Mutating a nanobody against a BON domain-containing protein

The target was a BON domain-containing protein from Enterobacteriaceae, possibly a single domain of it, with this sequence: HADRHDSNEPVTDTWITTKVKADLLASSNVPGTEIKVETVNGVVSLSGTVASQAEKDKAVTTAKGIKGVTRVDAAALKVSAAAKR

The starting binder was a 115-residue nanobody (VHH): QVQLQESGGGLVQAGGSLRLSCAASGSIDDDDLMTWYRQAPGKQREWVATMTGSGVKLYASSVEGRFTLSRDNAKNTVYLQMNSLKPEDTAVYYCNLQEPRNSYWGQGTQVTVSS

Modelled complex:
């Protein structure tokens, strides 16, 4: 068979990253905004811009619910000026 | 243990279309990710597209708008419809099934796009 078991460690953080991205896409329609997702040893970092604090909170909650996630760092995820007062 | 078999590759002229298939030997769980990668000669393996077990689709920016994922759940098969093919799409295309701690790979199918 073509694949080897011992190649899966980088895939584990990659799985988390891909799953977070997929669930964010599925959970809301946020046109014109892209949330960048990185995962290192189960810590998910979210960055980019969302339209409101409610969308930021939803992104964080969604990421926290993914298997293997130990912490979510969203300090670099900014809310657009129209939504924040 | 899951086995993956890719098919549908071949030679096509630029601007043409191909549909790749990735058939899995077992059921696909909602947490599983079915991913296409490609590797051109002399280059690193490149992520192309991922479909989740729940049906959400993600694409690399280089292929978005040209490639489309679909699936047939009865056959445990994911398809990659490749339209508007370019010579730069020439590569061996690999199907990958990712679980949280393990992955499984097919043997790959060659896609060659001539100018």
């Amino acid at each position: 068979h073509a694949d080897r078991h011992d190649s899966n460690e980088p895939v584990t953080d990659t799985w988390i990253t891909t799953k977070v991205k997929a669930d964010l896409l599925a959970s809301s329609n946020v046109p014109g905004t892209e949330i960048k997702v990185e995962t290192v040893n189960g810590v998910v970092s979210l960055s980019g811009t969302v339209a409101s604090q409610a969308e930021k909170d939803k992104a964080v909650t969604t990421a926290k619910g993914i298997k293997g996630v130990t912490r979510v760092d969203a300090a670099a995820l900014k809310v657009s000026a129209a939504a924040k007062r | 243990q899951v086995q993956l078999q890719e098919s549908g590759g071949g030679l096509v002229q630029a601007g043409g279309s191909l549909r790749l298939s990735c058939a899995a030997s077992g059921s696909i769980d909602d947490d599983d990710l079915m991913t296409w990668y490609r590797q051109a000669p002399g280059k690193q393996r490149e992520w192309v597209a991922t479909m989740t077990g729940s049906g959400v689709k993600l694409y690399a920016s280089s292929v978005e708008g040209r490639f489309t994922l679909s699936r047939d759940n009865a056959k445990n098969t994911v398809y990659l419809q490749m339209n508007s093919l370019k010579p730069e799409d020439t590569a061996v295309y690999y199907c990958n099934l990712q679980e949280p701690r393990n992955s499984y790979w097919g043997q790959g199918t060659q896609v060659t796009v001539s100018s």

Residues are numbered sequentially along each chain, not by an antibody scheme. The site centred on a helical stretch of the target bearing Trp15, Thr18 and Ala22. From the binder's CDR1, Asp31 lay against Trp15, hydrogen-bonded to it through the backbone and formed a salt bridge with target Lys67, while Leu33 rested on Trp15 and Thr18. From CDR2, Thr50 met Thr18, and Val56 and Leu58 covered Ala22. Pro100 of CDR3 also leaned on Trp15.

All structures and effects described here were computed, and none was measured. Each trial mutated the reference, meaning the best design up to that point, and was compared with it.

Trial 1 changed leucine 58 to aspartate, serine 103 to isoleucine and tyrosine 104 to leucine, which weakened predicted affinity. The variant could not be placed reliably on the target. Leu58 had covered the methyl group of target Ala22, a poor partner for a carboxylate, while the two CDR3 residues had made no consistent contact. The aspartate was thus a plausible cause, though not an isolated one. The starting design remained the reference.

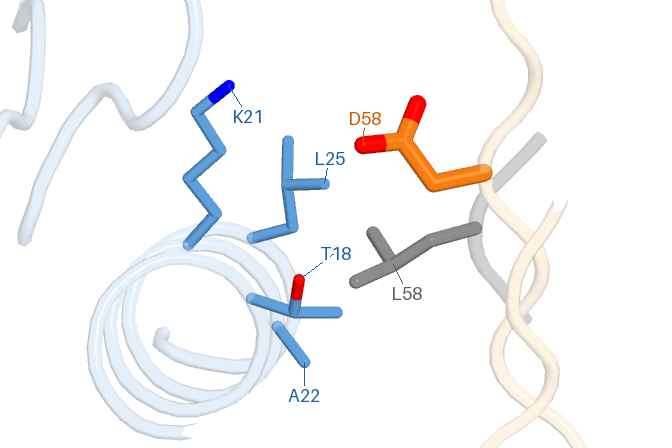
Leucine 58 to aspartate near target Thr18, Lys21, Ala22 and Leu25, with the old side chain gray, the new one orange and target residues blue. In every panel, a dashed line is a polar contact in that particular model; only those that persist from model to model count as bonds in the text.

In trial 2, with aspartate 29 to arginine and glutamate 99 to aspartate, the binder was predicted to bind more readily. Glu99 had only grazed target Trp15, whereas the shorter Asp99 formed a salt bridge with Arg4, in the target's N-terminal loop. Arg29 also lay against Arg4, despite their like charges, where Asp29 had had no regular partner. Binder Val2 and Tyr104 joined them around Arg4, and Pro100 reached target Lys67. Recruiting this loop probably explained the gain, and both mutations were carried forward.

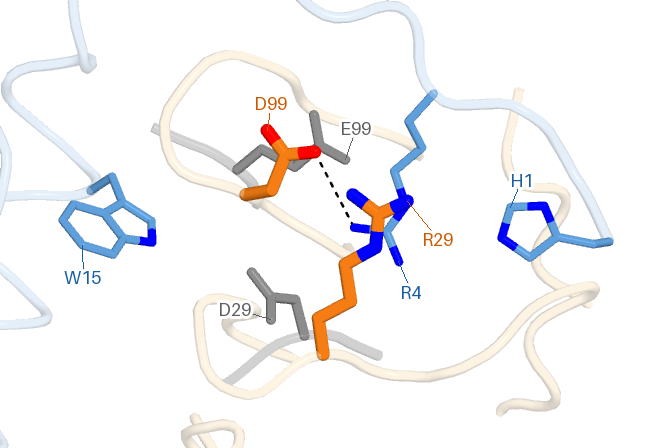
Glutamate 99 to aspartate and aspartate 29 to arginine, with the designs superimposed, near target His1, Arg4 and Trp15.

As for trial 3, serine 27 to glutamate, arginine 101 to valine and asparagine 102 to histidine, the modelled binder ended up binding about as well as before. Position 27 lost a backbone hydrogen bond to target Arg4, but His102 made one to that residue's backbone. Val101 gave up the arginine's hydrogen bond to the Glu9 backbone and its contacts with Ser7 and Val11, staying on Glu9 and meeting His5, as Pro100 now did too. Losses and gains seemed to cancel, and the reference was unchanged.

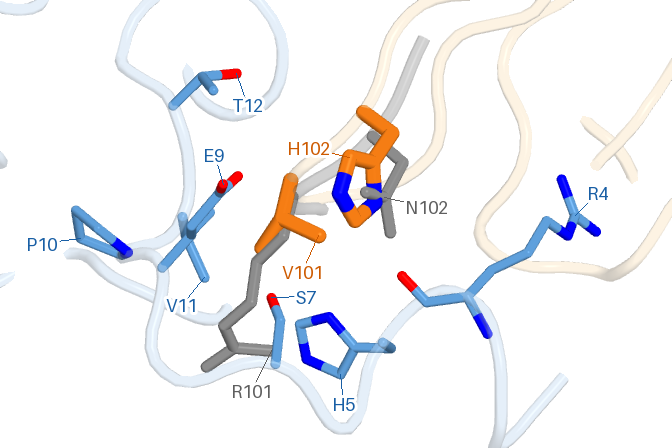
Arginine 101 to valine and asparagine 102 to histidine beside target Arg4, His5, Ser7, Glu9 and Val11.

Trial 4, arginine 29 to proline and leucine 33 to phenylalanine, sharply weakened predicted affinity and left no trustworthy complex. Arg29 had flanked target Arg4, and Leu33 had fitted against Trp15 and Thr18. Proline may have distorted CDR1, or the rigid phenyl ring may have crowded the helix. Neither mutation was kept.

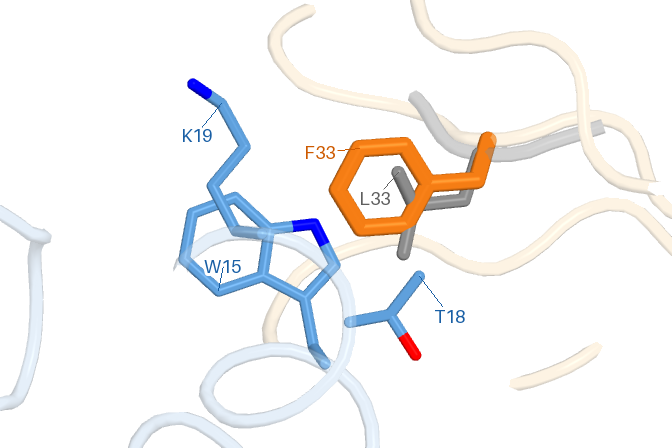
Leucine 33 to phenylalanine, with the designs superimposed, against target Trp15, Thr18 and Lys19.

With aspartate 99 to serine and proline 100 to aspartate in trial 5, the binder was expected to bind far less readily. No dependable binding mode emerged. Serine could not replace the charge that paired with target Arg4. Pro100 had nestled among Val11, Trp15 and Lys67, with a backbone hydrogen bond to Thr12, and aspartate was likely a poor fit for that largely nonpolar niche. The pair was discarded.

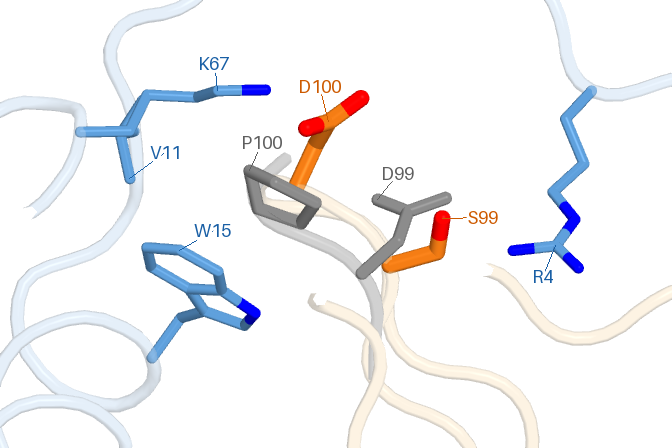
Proline 100 to aspartate and aspartate 99 to serine, with the designs superimposed, near target Arg4, Val11, Trp15 and Lys67.

Trial 6 combined serine 27 to alanine, arginine 29 to threonine and aspartate 32 to glutamate, and the binder ended up much worse in the prediction, with its placement uncertain. All three original residues had engaged target Arg4: Ser27 by a backbone hydrogen bond, Arg29 by lying alongside it and Asp32 by a salt bridge. Disturbing them together may have undone the hold on that arginine. The reference stood.

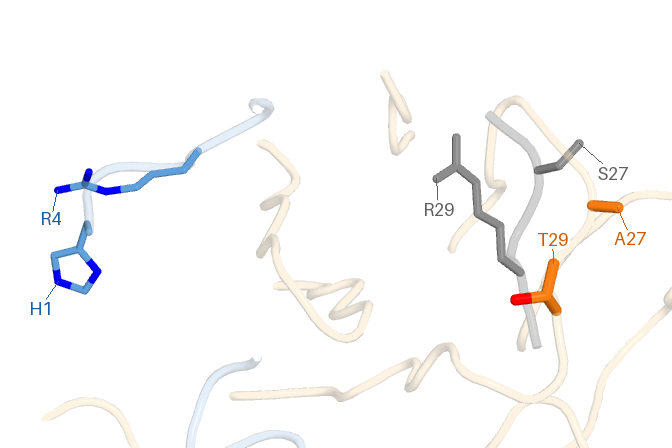
Arginine 29 to threonine and serine 27 to alanine near target His1 and Arg4.

In trial 7, aspartate 99 to glycine and proline 100 to glutamate greatly reduced computed affinity. The model again settled on no credible arrangement. Glycine removed the carboxylate facing target Arg4, and glutamate put a flexible, charged chain where the proline ring had met Val11 and Trp15. Together they probably also loosened CDR3, and both were dropped.

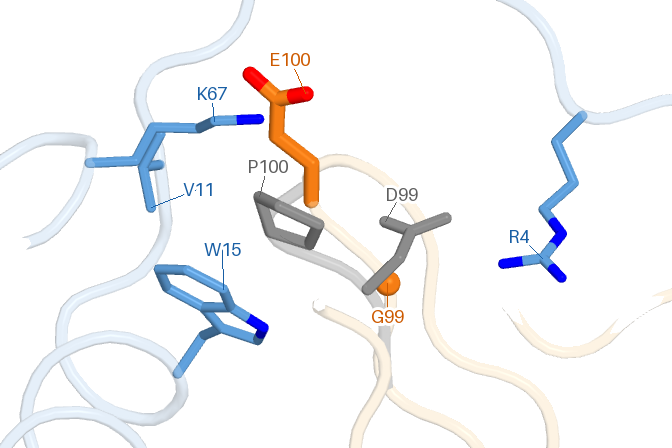
Proline 100 to glutamate and aspartate 99 to glycine, with the designs superimposed, near target Arg4, Val11, Trp15 and Lys67.

After leucine 33 to tyrosine and aspartate 99 to asparagine in trial 8, the binder was predicted to bind much less readily, and its position on the target was unresolved. Asparagine kept the size of aspartate without the charge that had attracted target Arg4. Tyrosine, like phenylalanine earlier, may have been too bulky beside Trp15 and Thr18. Either could have been responsible, and neither was retained.

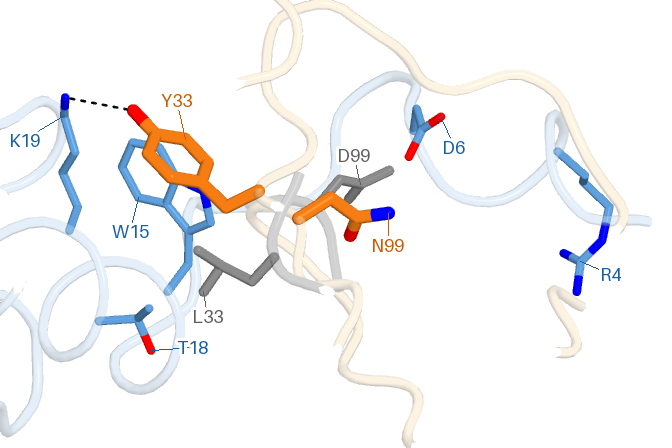
Leucine 33 to tyrosine and aspartate 99 to asparagine near target Arg4, Trp15, Thr18 and Lys19.

As for trial 9, arginine 29 to glutamine and aspartate 32 to glutamate, the modelled binder bound worse. Both positions lost hold of target Arg4, as did binder Tyr104, while Asp31 no longer lay against Trp15 and Arg101 left Ser7. Glu32 made no salt bridge despite keeping the charge, which suggested that side-chain length mattered there, although Gln29 could have contributed. The reference stayed.

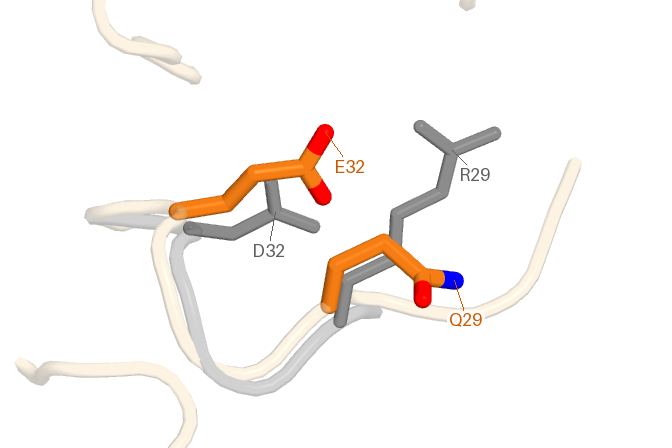
Arginine 29 to glutamine and aspartate 32 to glutamate, with the designs superimposed and no target residue near enough to draw.

Trial 10 made three mutations, leucine 33 to isoleucine, leucine 58 to tryptophan and glutamine 98 to methionine, and improved predicted affinity. Ile33 preserved the contacts with target Trp15 and Thr18. Leu58 had covered Ala22 and Leu25, and the broader indole of Trp58 extended to Thr18 as well. Met98 gave up the glutamine's hydrogen bond to Thr12 but stayed against Thr14 and Trp15. Fuller nonpolar coverage of the helix was the likely benefit, and all three entered the reference.

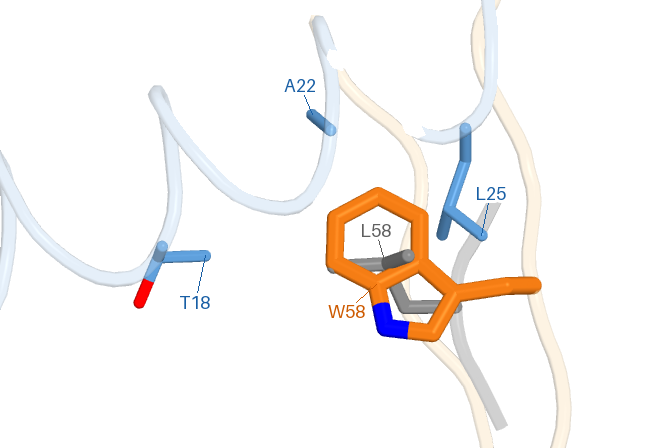
Leucine 58 to tryptophan over target Thr18, Ala22 and Leu25.

With proline 100 to tryptophan and arginine 101 to tyrosine in trial 11, the binder was expected to bind less readily. Trp100 reached target Ile16 and Gly68 but lost Val11 and the backbone-to-backbone hydrogen bond with Thr12. Tyr101 only brushed Val11, without the arginine's bond to the Glu9 backbone, and binder Asp31 lost its salt bridge to Lys67. The large indole appeared to displace its neighbours, and the variant was set aside.

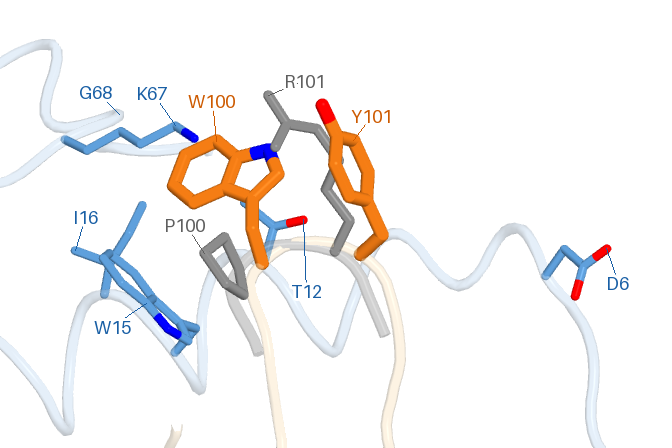
Proline 100 to tryptophan and arginine 101 to tyrosine, with the designs superimposed, near target Thr12, Trp15, Ile16, Lys67 and Gly68.

Trial 12 paired glycine 53 to valine with arginine 101 to tyrosine, and the binder ended up binding better in the prediction. With Pro100 in place, the tyrosine lay along target Glu9, Pro10 and Val11, trading the arginine's hydrogen bond for a wider contact. This pointed to Trp100 as the problem in trial 11. Position 53 had no lasting target contact before or after, so the contacts could not explain any part it played. Both mutations were carried forward.

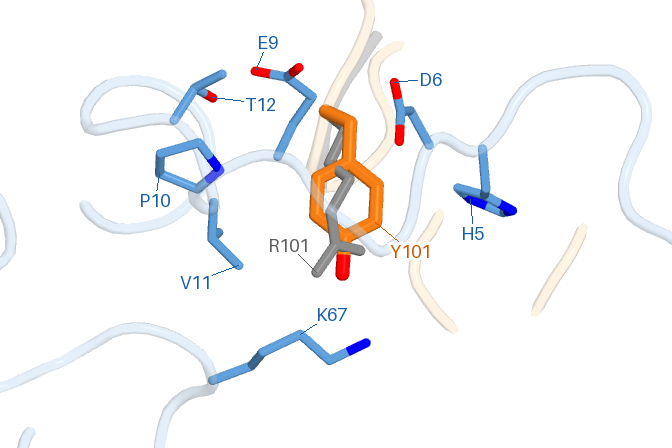
Arginine 101 to tyrosine beside target Glu9, Pro10 and Val11.

In trial 13, isoleucine 33 to proline and aspartate 99 to asparagine severely weakened predicted affinity. Pro33 kept target Thr18 and Lys19 but lost Trp15, which Asn99 merely skimmed. The Asp99 salt bridge to Arg4 disappeared, along with the contacts of binder Val2 and Ser27 there and the backbone bond from Gln1 to target Asp3. New contacts from Val56 to target Leu25 and Tyr101 to Lys67 evidently did not compensate. The reference was retained.

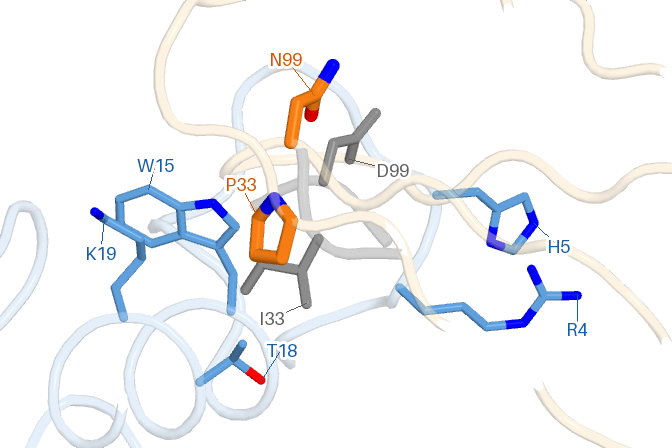
Isoleucine 33 to proline and aspartate 99 to asparagine near target Arg4, Trp15, Thr18 and Lys19.

Given aspartate 99 to leucine and tyrosine 104 to leucine in trial 14, the modelled binder bound far less readily. Leu99 still touched target Arg4 but could not pair with its charge, and Leu104 met Ala2 instead of Arg4. Binder Gln1 and Pro100 lost backbone hydrogen bonds to Asp3 and Thr12 respectively, although Val56 gained Leu25. Nonpolar contact seemed no substitute for the acid and aromatic ring around Arg4, and the mutations were dropped.

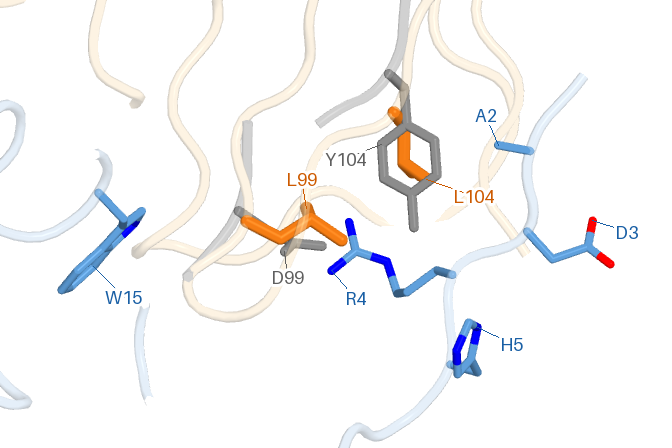
Aspartate 99 to leucine and tyrosine 104 to leucine near target Ala2, Asp3, Arg4 and Trp15.

As for trial 15, arginine 29 to methionine, threonine 50 to serine and proline 100 to valine, the binder was predicted to bind much worse. Met29 scarcely reached target Arg4, and Ser50 lost a marginal contact with Thr18. Val100 kept Val11 and Trp15 but lost Lys67 and the backbone bonds to Thr12, suggesting that proline supplied loop shape as well as nonpolar surface. Binder Gln1 also lost its bond to Asp3, Asp31 its salt bridge to Lys67, and Tyr104 its contact with Arg4. Nothing was kept.

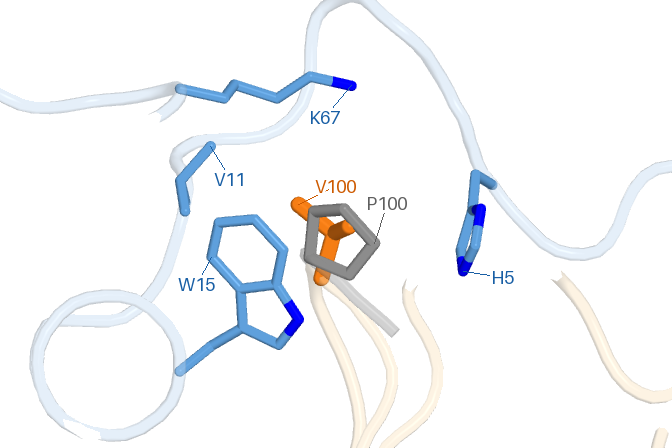
Proline 100 to valine among target His5, Val11, Trp15 and Lys67.

Trial 16, arginine 29 to glutamate and tyrosine 101 to serine, left computed affinity about as it was. Glu29 made only glancing contact with target Arg4, so the opposite charge brought no salt bridge. Ser101 exchanged the tyrosine's broad contact for one with His5 and a hydrogen bond to the Pro10 backbone, while binder Gln1 lost its bond to Asp3. Both positions appeared to have some latitude, and the reference was unchanged.

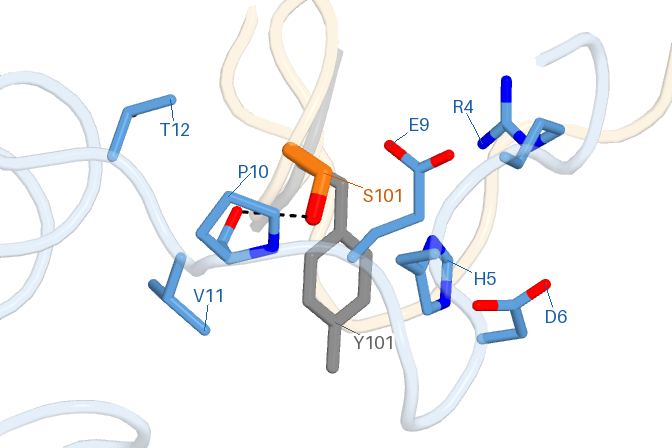
Tyrosine 101 to serine beside target His5, Glu9, Pro10 and Val11.

With valine 56 to leucine and tyrosine 101 to asparagine in trial 17, the binder was expected to bind less readily. Leu56 still met target Ala22, but the nearby Trp58 lost Lys21. Asn101 replaced the ring's contacts with a touch on Ser7 and hydrogen bonds to the Glu9 and Pro10 backbone. Since a small polar residue had seemed tolerable at 101, Leu56 may have nudged Trp58, though this was not tested alone. The reference held.

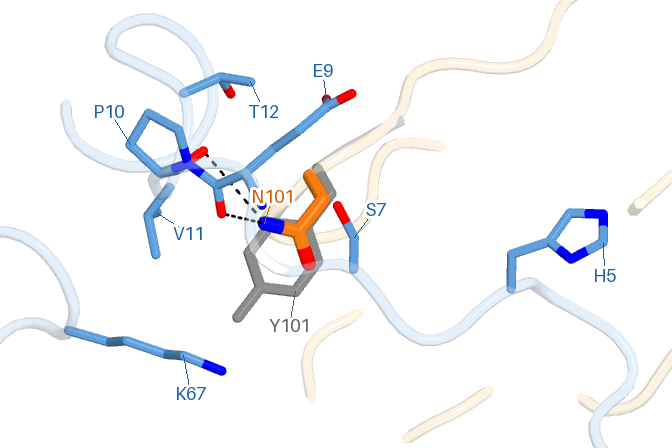
Tyrosine 101 to asparagine beside target Ser7, Glu9, Pro10 and Val11.

The best design overall came from trial 12, with a confidently modelled interface and far better predicted binding than the start. It carried Arg29, Ile33, Val53, Trp58, Met98, Asp99 and Tyr101, in this sequence: QVQLQESGGGLVQAGGSLRLSCAASGSIRDDDIMTWYRQAPGKQREWVATMTVSGVKWYASSVEGRFTLSRDNAKNTVYLQMNSLKPEDTAVYYCNLMDPYNSYWGQGTQVTVSS

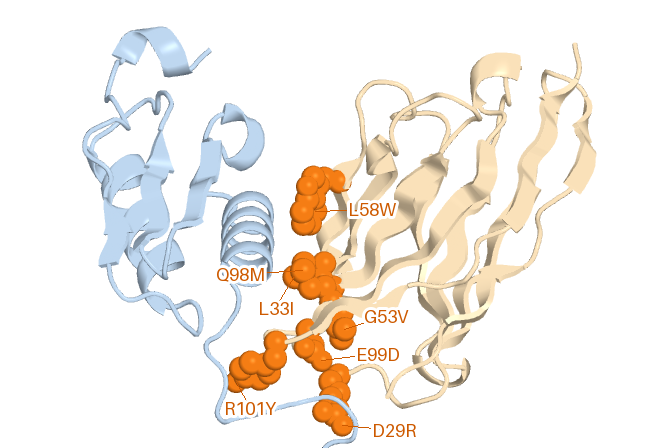
The whole final complex, with the target pale blue, the binder pale orange and side chains that differ from the start as orange spheres.

The predictions favored a binder that held both the target's N-terminal loop and its helix, although mutations always came in groups and single-position preferences remain inferences. Target Arg4 was best served by short acids at binder positions 32 and 99, with Val2, Ser27, Arg29 and Tyr104 around it. On the helix, the models favored a branched aliphatic residue at 33 and methionine at 98 against Trp15 and Thr18, with valine at 56 and tryptophan at 58 over Ala22, the indole extending to Leu25. Between these regions, binder Pro100 fitted target Val11, Thr12 and Trp15, and binder Asp31 paired with Lys67. Tyrosine suited position 101 along target Glu9 to Val11, though that position was more forgiving. The changes to avoid, by these predictions, were removing the charge at 99, lengthening Asp32, replacing Pro100, putting an aromatic ring or proline at 33 and, less certainly, placing an acid at 58.